Reshaping a nanobody against an aminotransferase

The surface this nanobody covers is a helical patch on an aspartate aminotransferase family protein from a Gammaproteobacteria bacterium. It mixes charged and polar side chains with small nonpolar ones.

Target sequence: MAAGLASLQAFDEDENLRINDLGQRLRKGFNQAFQQSGIKGQALGSGSLSNILFVEGEVANARQSFDSMLRAGEHSKLLHLLMLQKGIASASRLMYCTSTAMTEVEVTKAVTALHESLTELRPFLERDHPESLH

Starting nanobody: QVQLVESGGGLVQAGGSLRLSCAASGIIFEGYSVAWYRQDPGKQRALVARIFVFGGTIYDDSVKGRFTISRDNAKNTVHLQMNSLKPEDTAVYYCNALDFVRSLDYWGQGTQVTVSS

Residues are numbered sequentially along each chain, not by an antibody scheme. At the start, the binder's CDR2 loop lies around target H115 and E116, while CDR3 reaches from target Q36 to E104. All structures and binding effects here are computed predictions, with no experiments behind them. Each variant is compared with the reference, the best design so far.

1. Binder F52 and F100 flank target H115, L98 rests on Q36, and R102 forms a salt bridge with E104. If F52N/L98R/F100L/R102K goes into the binder, is the complex more or less stable? Prediction: Less stable. No reliable binding arrangement emerges, possibly because two broad aromatic surfaces disappear at once.

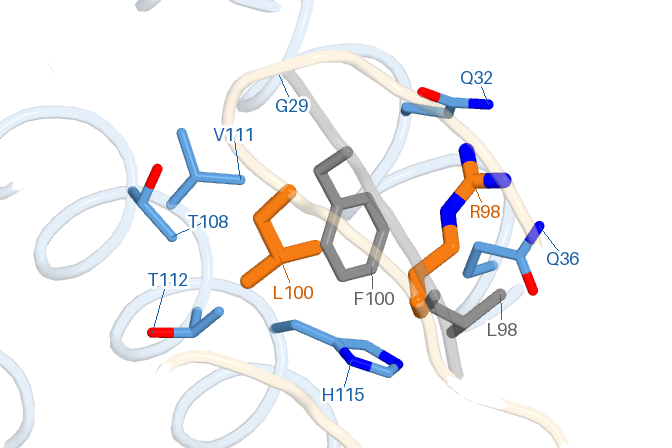
F100L and L98R overlaid on the reference pose near target Q36 and H115, with old side chains gray, new ones orange and target residues blue. Each close-up shows one of several predicted models, with close polar atoms joined by dashes; the text goes by what most predictions agree on, which may be fewer bonds.

2. Binder F54 lies against target K86, G55 grazes E116, F100 covers V111, and V101 meets T108. Would you expect F54T/G55D/F100R/V101F to loosen the binder's hold? Prediction: Yes, it loosens. The new contacts are uncertain, but a charged arginine may suit the partly nonpolar site around target V111 poorly.

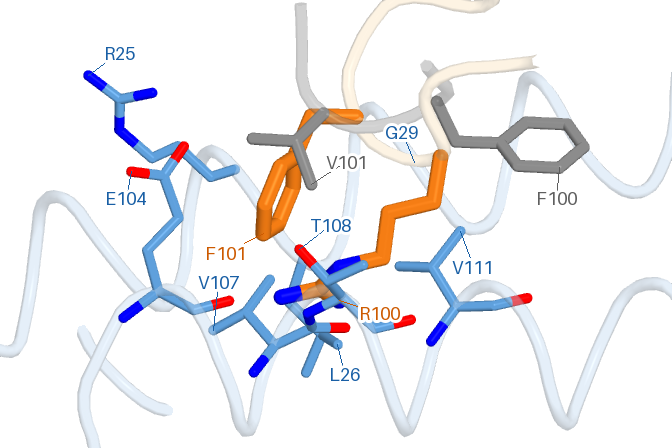
F100R and V101F overlaid on the reference pose near target R25, T108 and V111.

3. Binder R50 and F100 both contact target H115, which S33 only brushes. Does S33P/R50H/F100N reduce how well the binder holds on? Prediction: Yes, the hold is reduced. The binder cannot be placed confidently. Asparagine probably fills too little of the space the ring leaves.

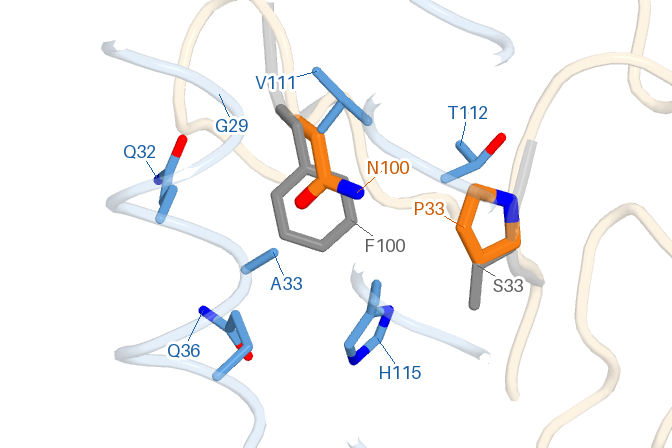
F100N and S33P overlaid on the reference pose near target Q36 and H115.

4. Binder F100 sits between target Q32 and H115, while V101 touches R25, E104 and T108. If we make F100Y/V101K, do we lose affinity? Prediction: Yes, affinity falls. There is no dependable pose. Lysine may sit badly beside target R25, though the two substitutions are not tested separately.

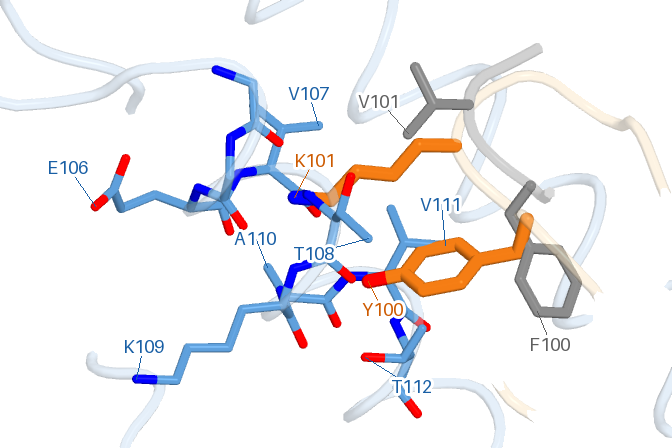
F100Y and V101K overlaid on the reference pose near target E104, T108 and V111.

5. Binder F100 leans on target Q32, and binder S103 hydrogen-bonds to that same glutamine. With F100Y/S103D, is the complex more or less stable? Prediction: Less stable. The geometry is uncertain, so either the added hydroxyl or the new negative charge could be responsible.

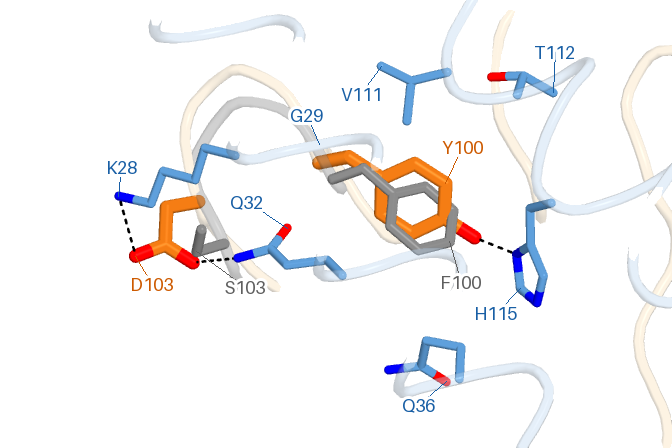
F100Y and S103D near target K28, Q32 and H115.

6. The backbones of binder F54 and G56 hydrogen-bond to target E116, while binder L104 has no lasting contact. Would you expect F54T/G56H/L104Y to loosen the hold? Prediction: Yes, it loosens. No clear placement results. Removing one ring and adding another nearby may disturb CDR2's fit around the glutamate.

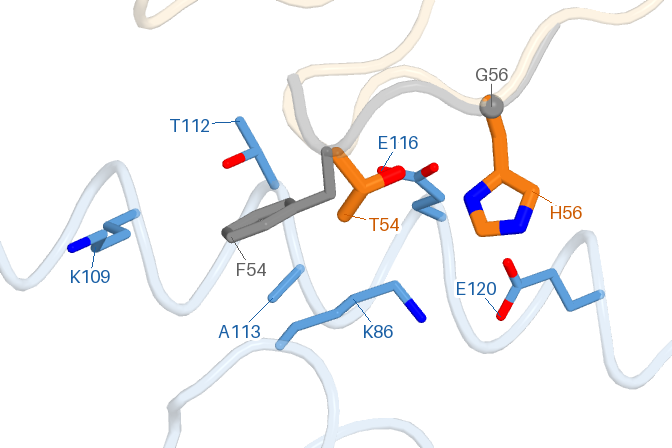
F54T and G56H overlaid on the reference pose near target K86 and E116.

7. Binder V53 touches target T112, R102 pairs with E104, and S103 bonds to Q32. Does V53H/R102K/S103E weaken the binder's grip? Prediction: Yes, the grip is weaker. Without a trustworthy pose, contacts cannot explain the loss. The starting design remains the reference.

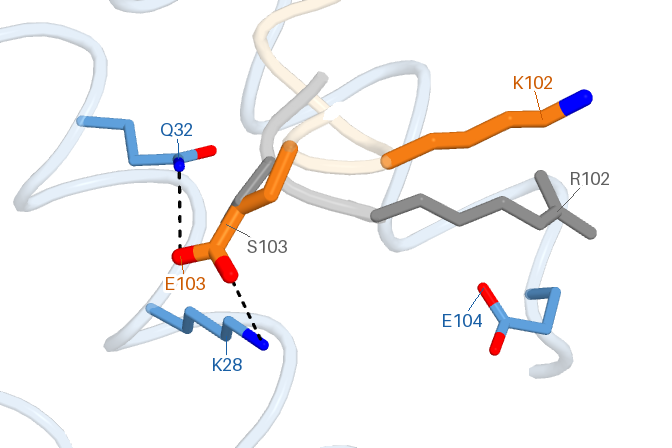
S103E and R102K near target K28, Q32 and E104.

8. Binder V53 rests on target T112, and I58 just reaches T119. If we make V53P/I58E, do we lose affinity? Prediction: No, we gain it. Binder E58 settles against target T119, P53 skims T112 and E116, and S103 gains a hydrogen bond to K28. Proline may stiffen the loop usefully, but either substitution could supply the gain. Both carry forward.

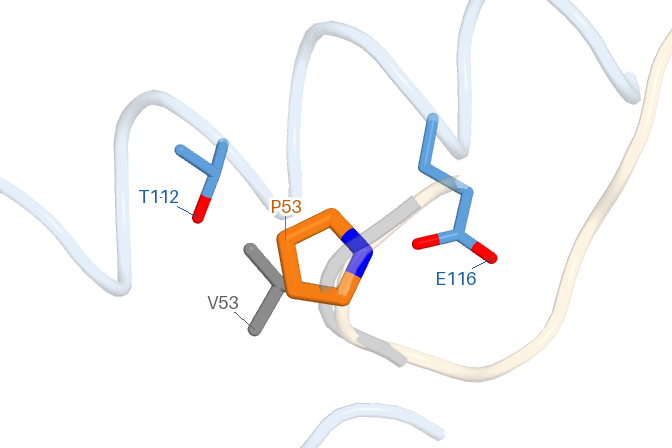
V53P near target T112 and E116.

9. Binder G31 grazes target T108 and T112, L98 now only brushes Q36 and H115, F100 covers V111, and S103 bonds to K28 and Q32. With G31N/L98Q/F100Y/S103T, is the complex more or less stable? Prediction: Far more stable. Binder N31 meets target K109 and makes a backbone hydrogen bond to T112. Q98 bonds to target Q36, Y100 bonds to Q36 and H115, and T103 rests on K28. Binder I28 and Y32 also join the interface. Engaging CDR1 and pairing polar groups probably both help, and this variant becomes the reference.

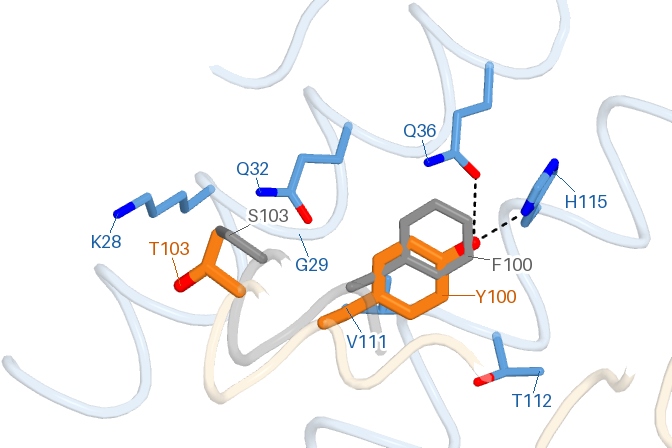
F100Y and S103T near target K28, Q36 and H115.

10. Binder N31 bonds to target T112, S33 grazes it, and F52 and Y100 both contact H115. Would you expect N31D/S33A/F52Y/Y100F to loosen the hold? Prediction: Yes, it loosens greatly. The pose is unresolved. Losing the hydrogen-bonding hydroxyl of Y100 is one plausible cost among several.

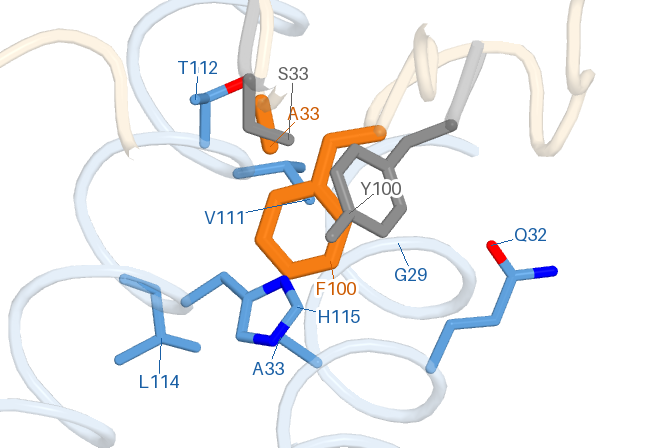
Y100F and S33A overlaid on the reference pose near target T112 and H115.

11. Binder Y32 lies on target T108, P53 on T112, and F52 across H115, E116 and T119. Does Y32W/F52E/P53K reduce how well the binder holds on? Prediction: Yes, sharply. No convincing arrangement appears. A glutamate at position 52 would give up ring packing and may repel target E116.

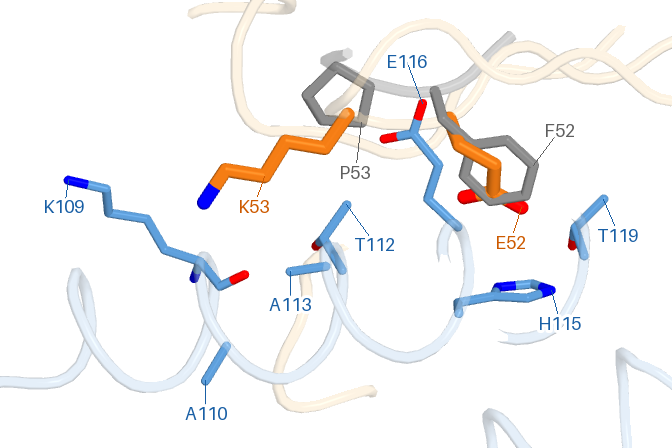
F52E and P53K overlaid on the reference pose near target T112, H115 and E116.

12. Binder F52 spans target H115, E116 and T119, P53 touches T112, and Q98 bonds to Q36. If we make F52Y/P53V/Q98I, do we lose affinity? Prediction: Yes, affinity falls steeply. The binder shifts, leaving Y52 with only target E116 and I98 with no steady partner. V53 adds a backbone bond to target E116, but binder I28 and N31 lose their contacts, and the losses appear to outweigh the gains.

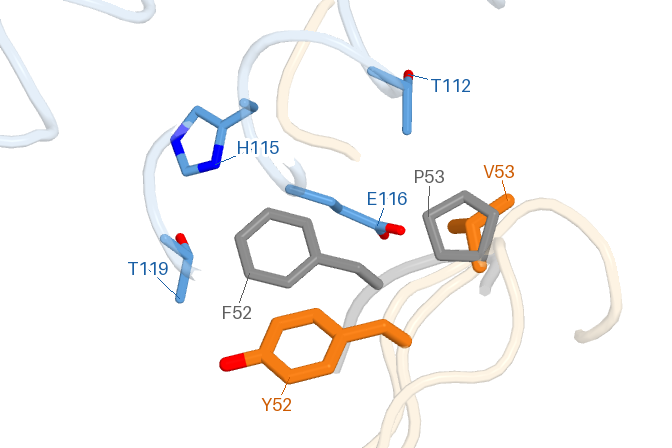
F52Y and P53V near target T112, H115, E116 and T119.

13. Binder N31 contacts target K109 and T112, S33 skims T112, and Y100 bonds to Q36 and H115. With N31F/S33R/Y100E, is the complex more or less stable? Prediction: Much less stable. Placement is unreliable. The larger CDR1 residues may crowd the helix, while glutamate probably replaces the tyrosine ring poorly.

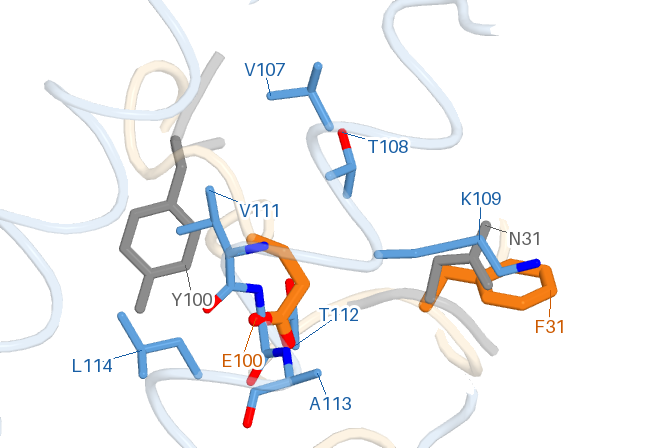
N31F and Y100E overlaid on the reference pose near target K109, V111 and T112.

14. Binder F54 rests on target K86 and, like G56, bonds to E116 through its backbone. Would you expect F54Y/G56T to loosen the hold? Prediction: Yes, by a large margin. Y54 hydrogen-bonds to the backbone of target K109, and T56 to E116 and E120. Yet the binder shifts and its I28 and N31 contacts vanish, suggesting that these local gains come at CDR1's expense.

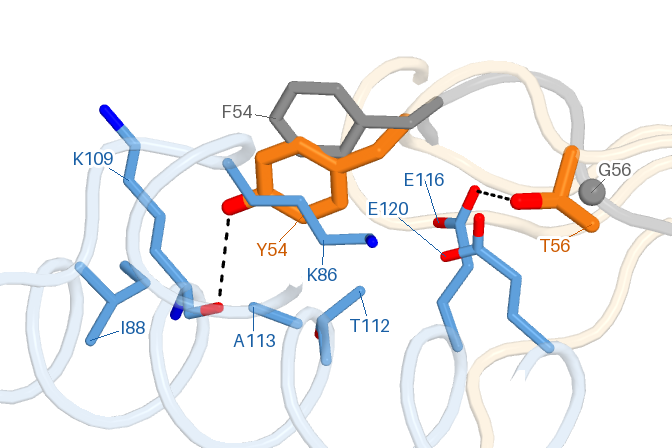
F54Y and G56T near target K109, E116 and E120.

15. Binder S33 grazes target T112, V34 has no steady contact, and the G56 backbone bonds to E116. Does S33A/V34M/G56T weaken the grip? Prediction: No, it becomes firmer. T56 keeps the backbone bond, adds a side-chain bond to target E116 and touches T119 and E120, while A33 and M34 add no contacts. Binder Y100 loses its Q32 contact and Q36 bond, and R102 its salt bridge. Threonine may pay off when CDR1 stays seated, though its share is not isolated. All three substitutions enter the reference.

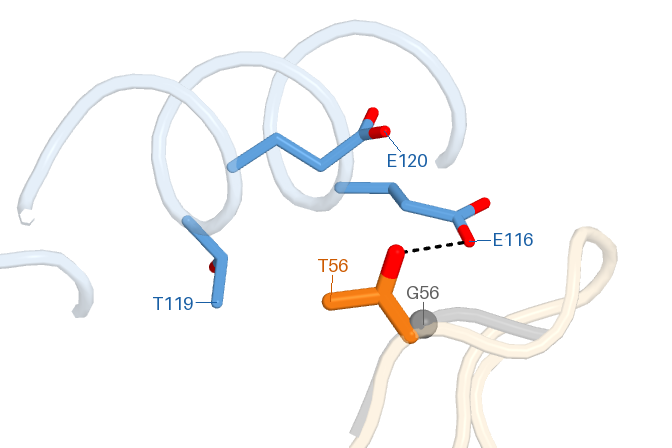
G56T near target E116, T119 and E120.

16. Binder N31 bonds to target T112, R50 touches H115, and V101 nestles among R25, E104, V107 and T108. If we make N31L/R50E/V101F, do we lose affinity? Prediction: Yes, a great deal. No firm pose emerges. Phenylalanine may overfill the valine's site, and the charge reversal at position 50 could add to the cost.

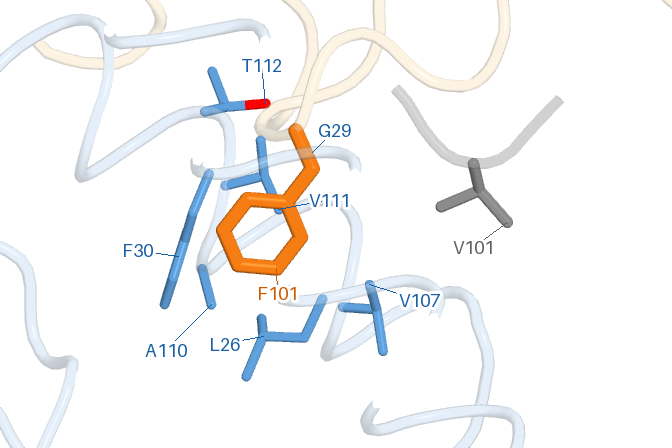
V101F overlaid on the reference pose near target L26, V107 and V111.

17. Binder F54 lies against target K86, and the backbones of F54 and G55 bond to E116. With F54Y/G55Y, is the complex more or less stable? Prediction: About equally stable. Both backbone bonds survive, and Y54 adds a hydrogen bond to the backbone of target K86, perhaps merely replacing one to water. The reference stays as it is.

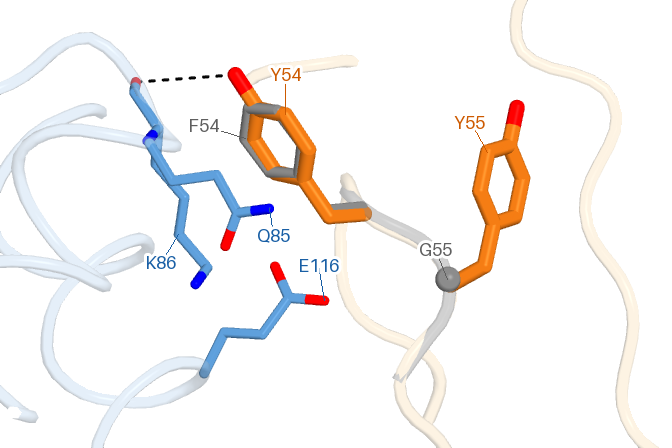
F54Y and G55Y near target Q85, K86 and E116.

The best design is variant 15, predicted to bind far better than the start. It carries G31N/S33A/V34M/V53P/G56T/I58E/L98Q/F100Y/S103T.

Final sequence: QVQLVESGGGLVQAGGSLRLSCAASGIIFENYAMAWYRQDPGKQRALVARIFPFGTTEYDDSVKGRFTISRDNAKNTVHLQMNSLKPEDTAVYYCNAQDYVRTLDYWGQGTQVTVSS

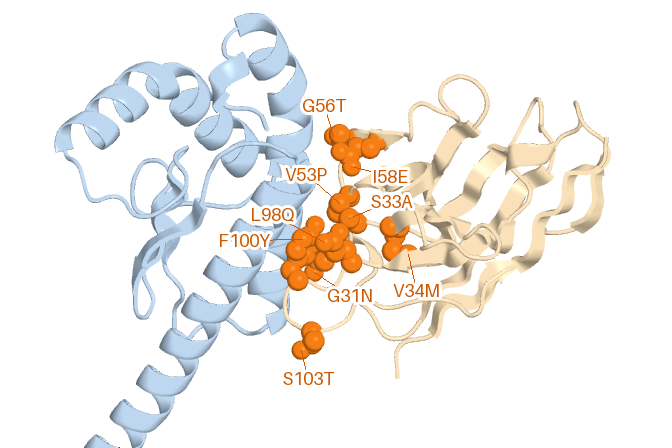
The final complex, with the target pale blue, the binder pale orange and side chains that differ from the start as orange spheres.

For this target, the predictions favor a binder that engages all three loops, although grouped substitutions leave individual preferences tentative. In CDR1, that means a compact polar N31 at target K109 and T112, supported by I28 and Y32. In CDR2, it means F52 lying across target H115, E116 and T119, an aromatic ring at 54 beside K86, and a small hydroxyl-bearing T56, with the backbone from 54 to 56 holding target E116. In CDR3, it means a polar Q98 for target Q36, an aromatic Y100 for V111 and H115, and a small nonpolar V101.

The predictions disfavor variants that remove the rings at binder positions 52, 54 or 100, or put a bulky or charged residue at 101. They also argue against extra hydrogen bonds that come at the price of pulling CDR1 off the target.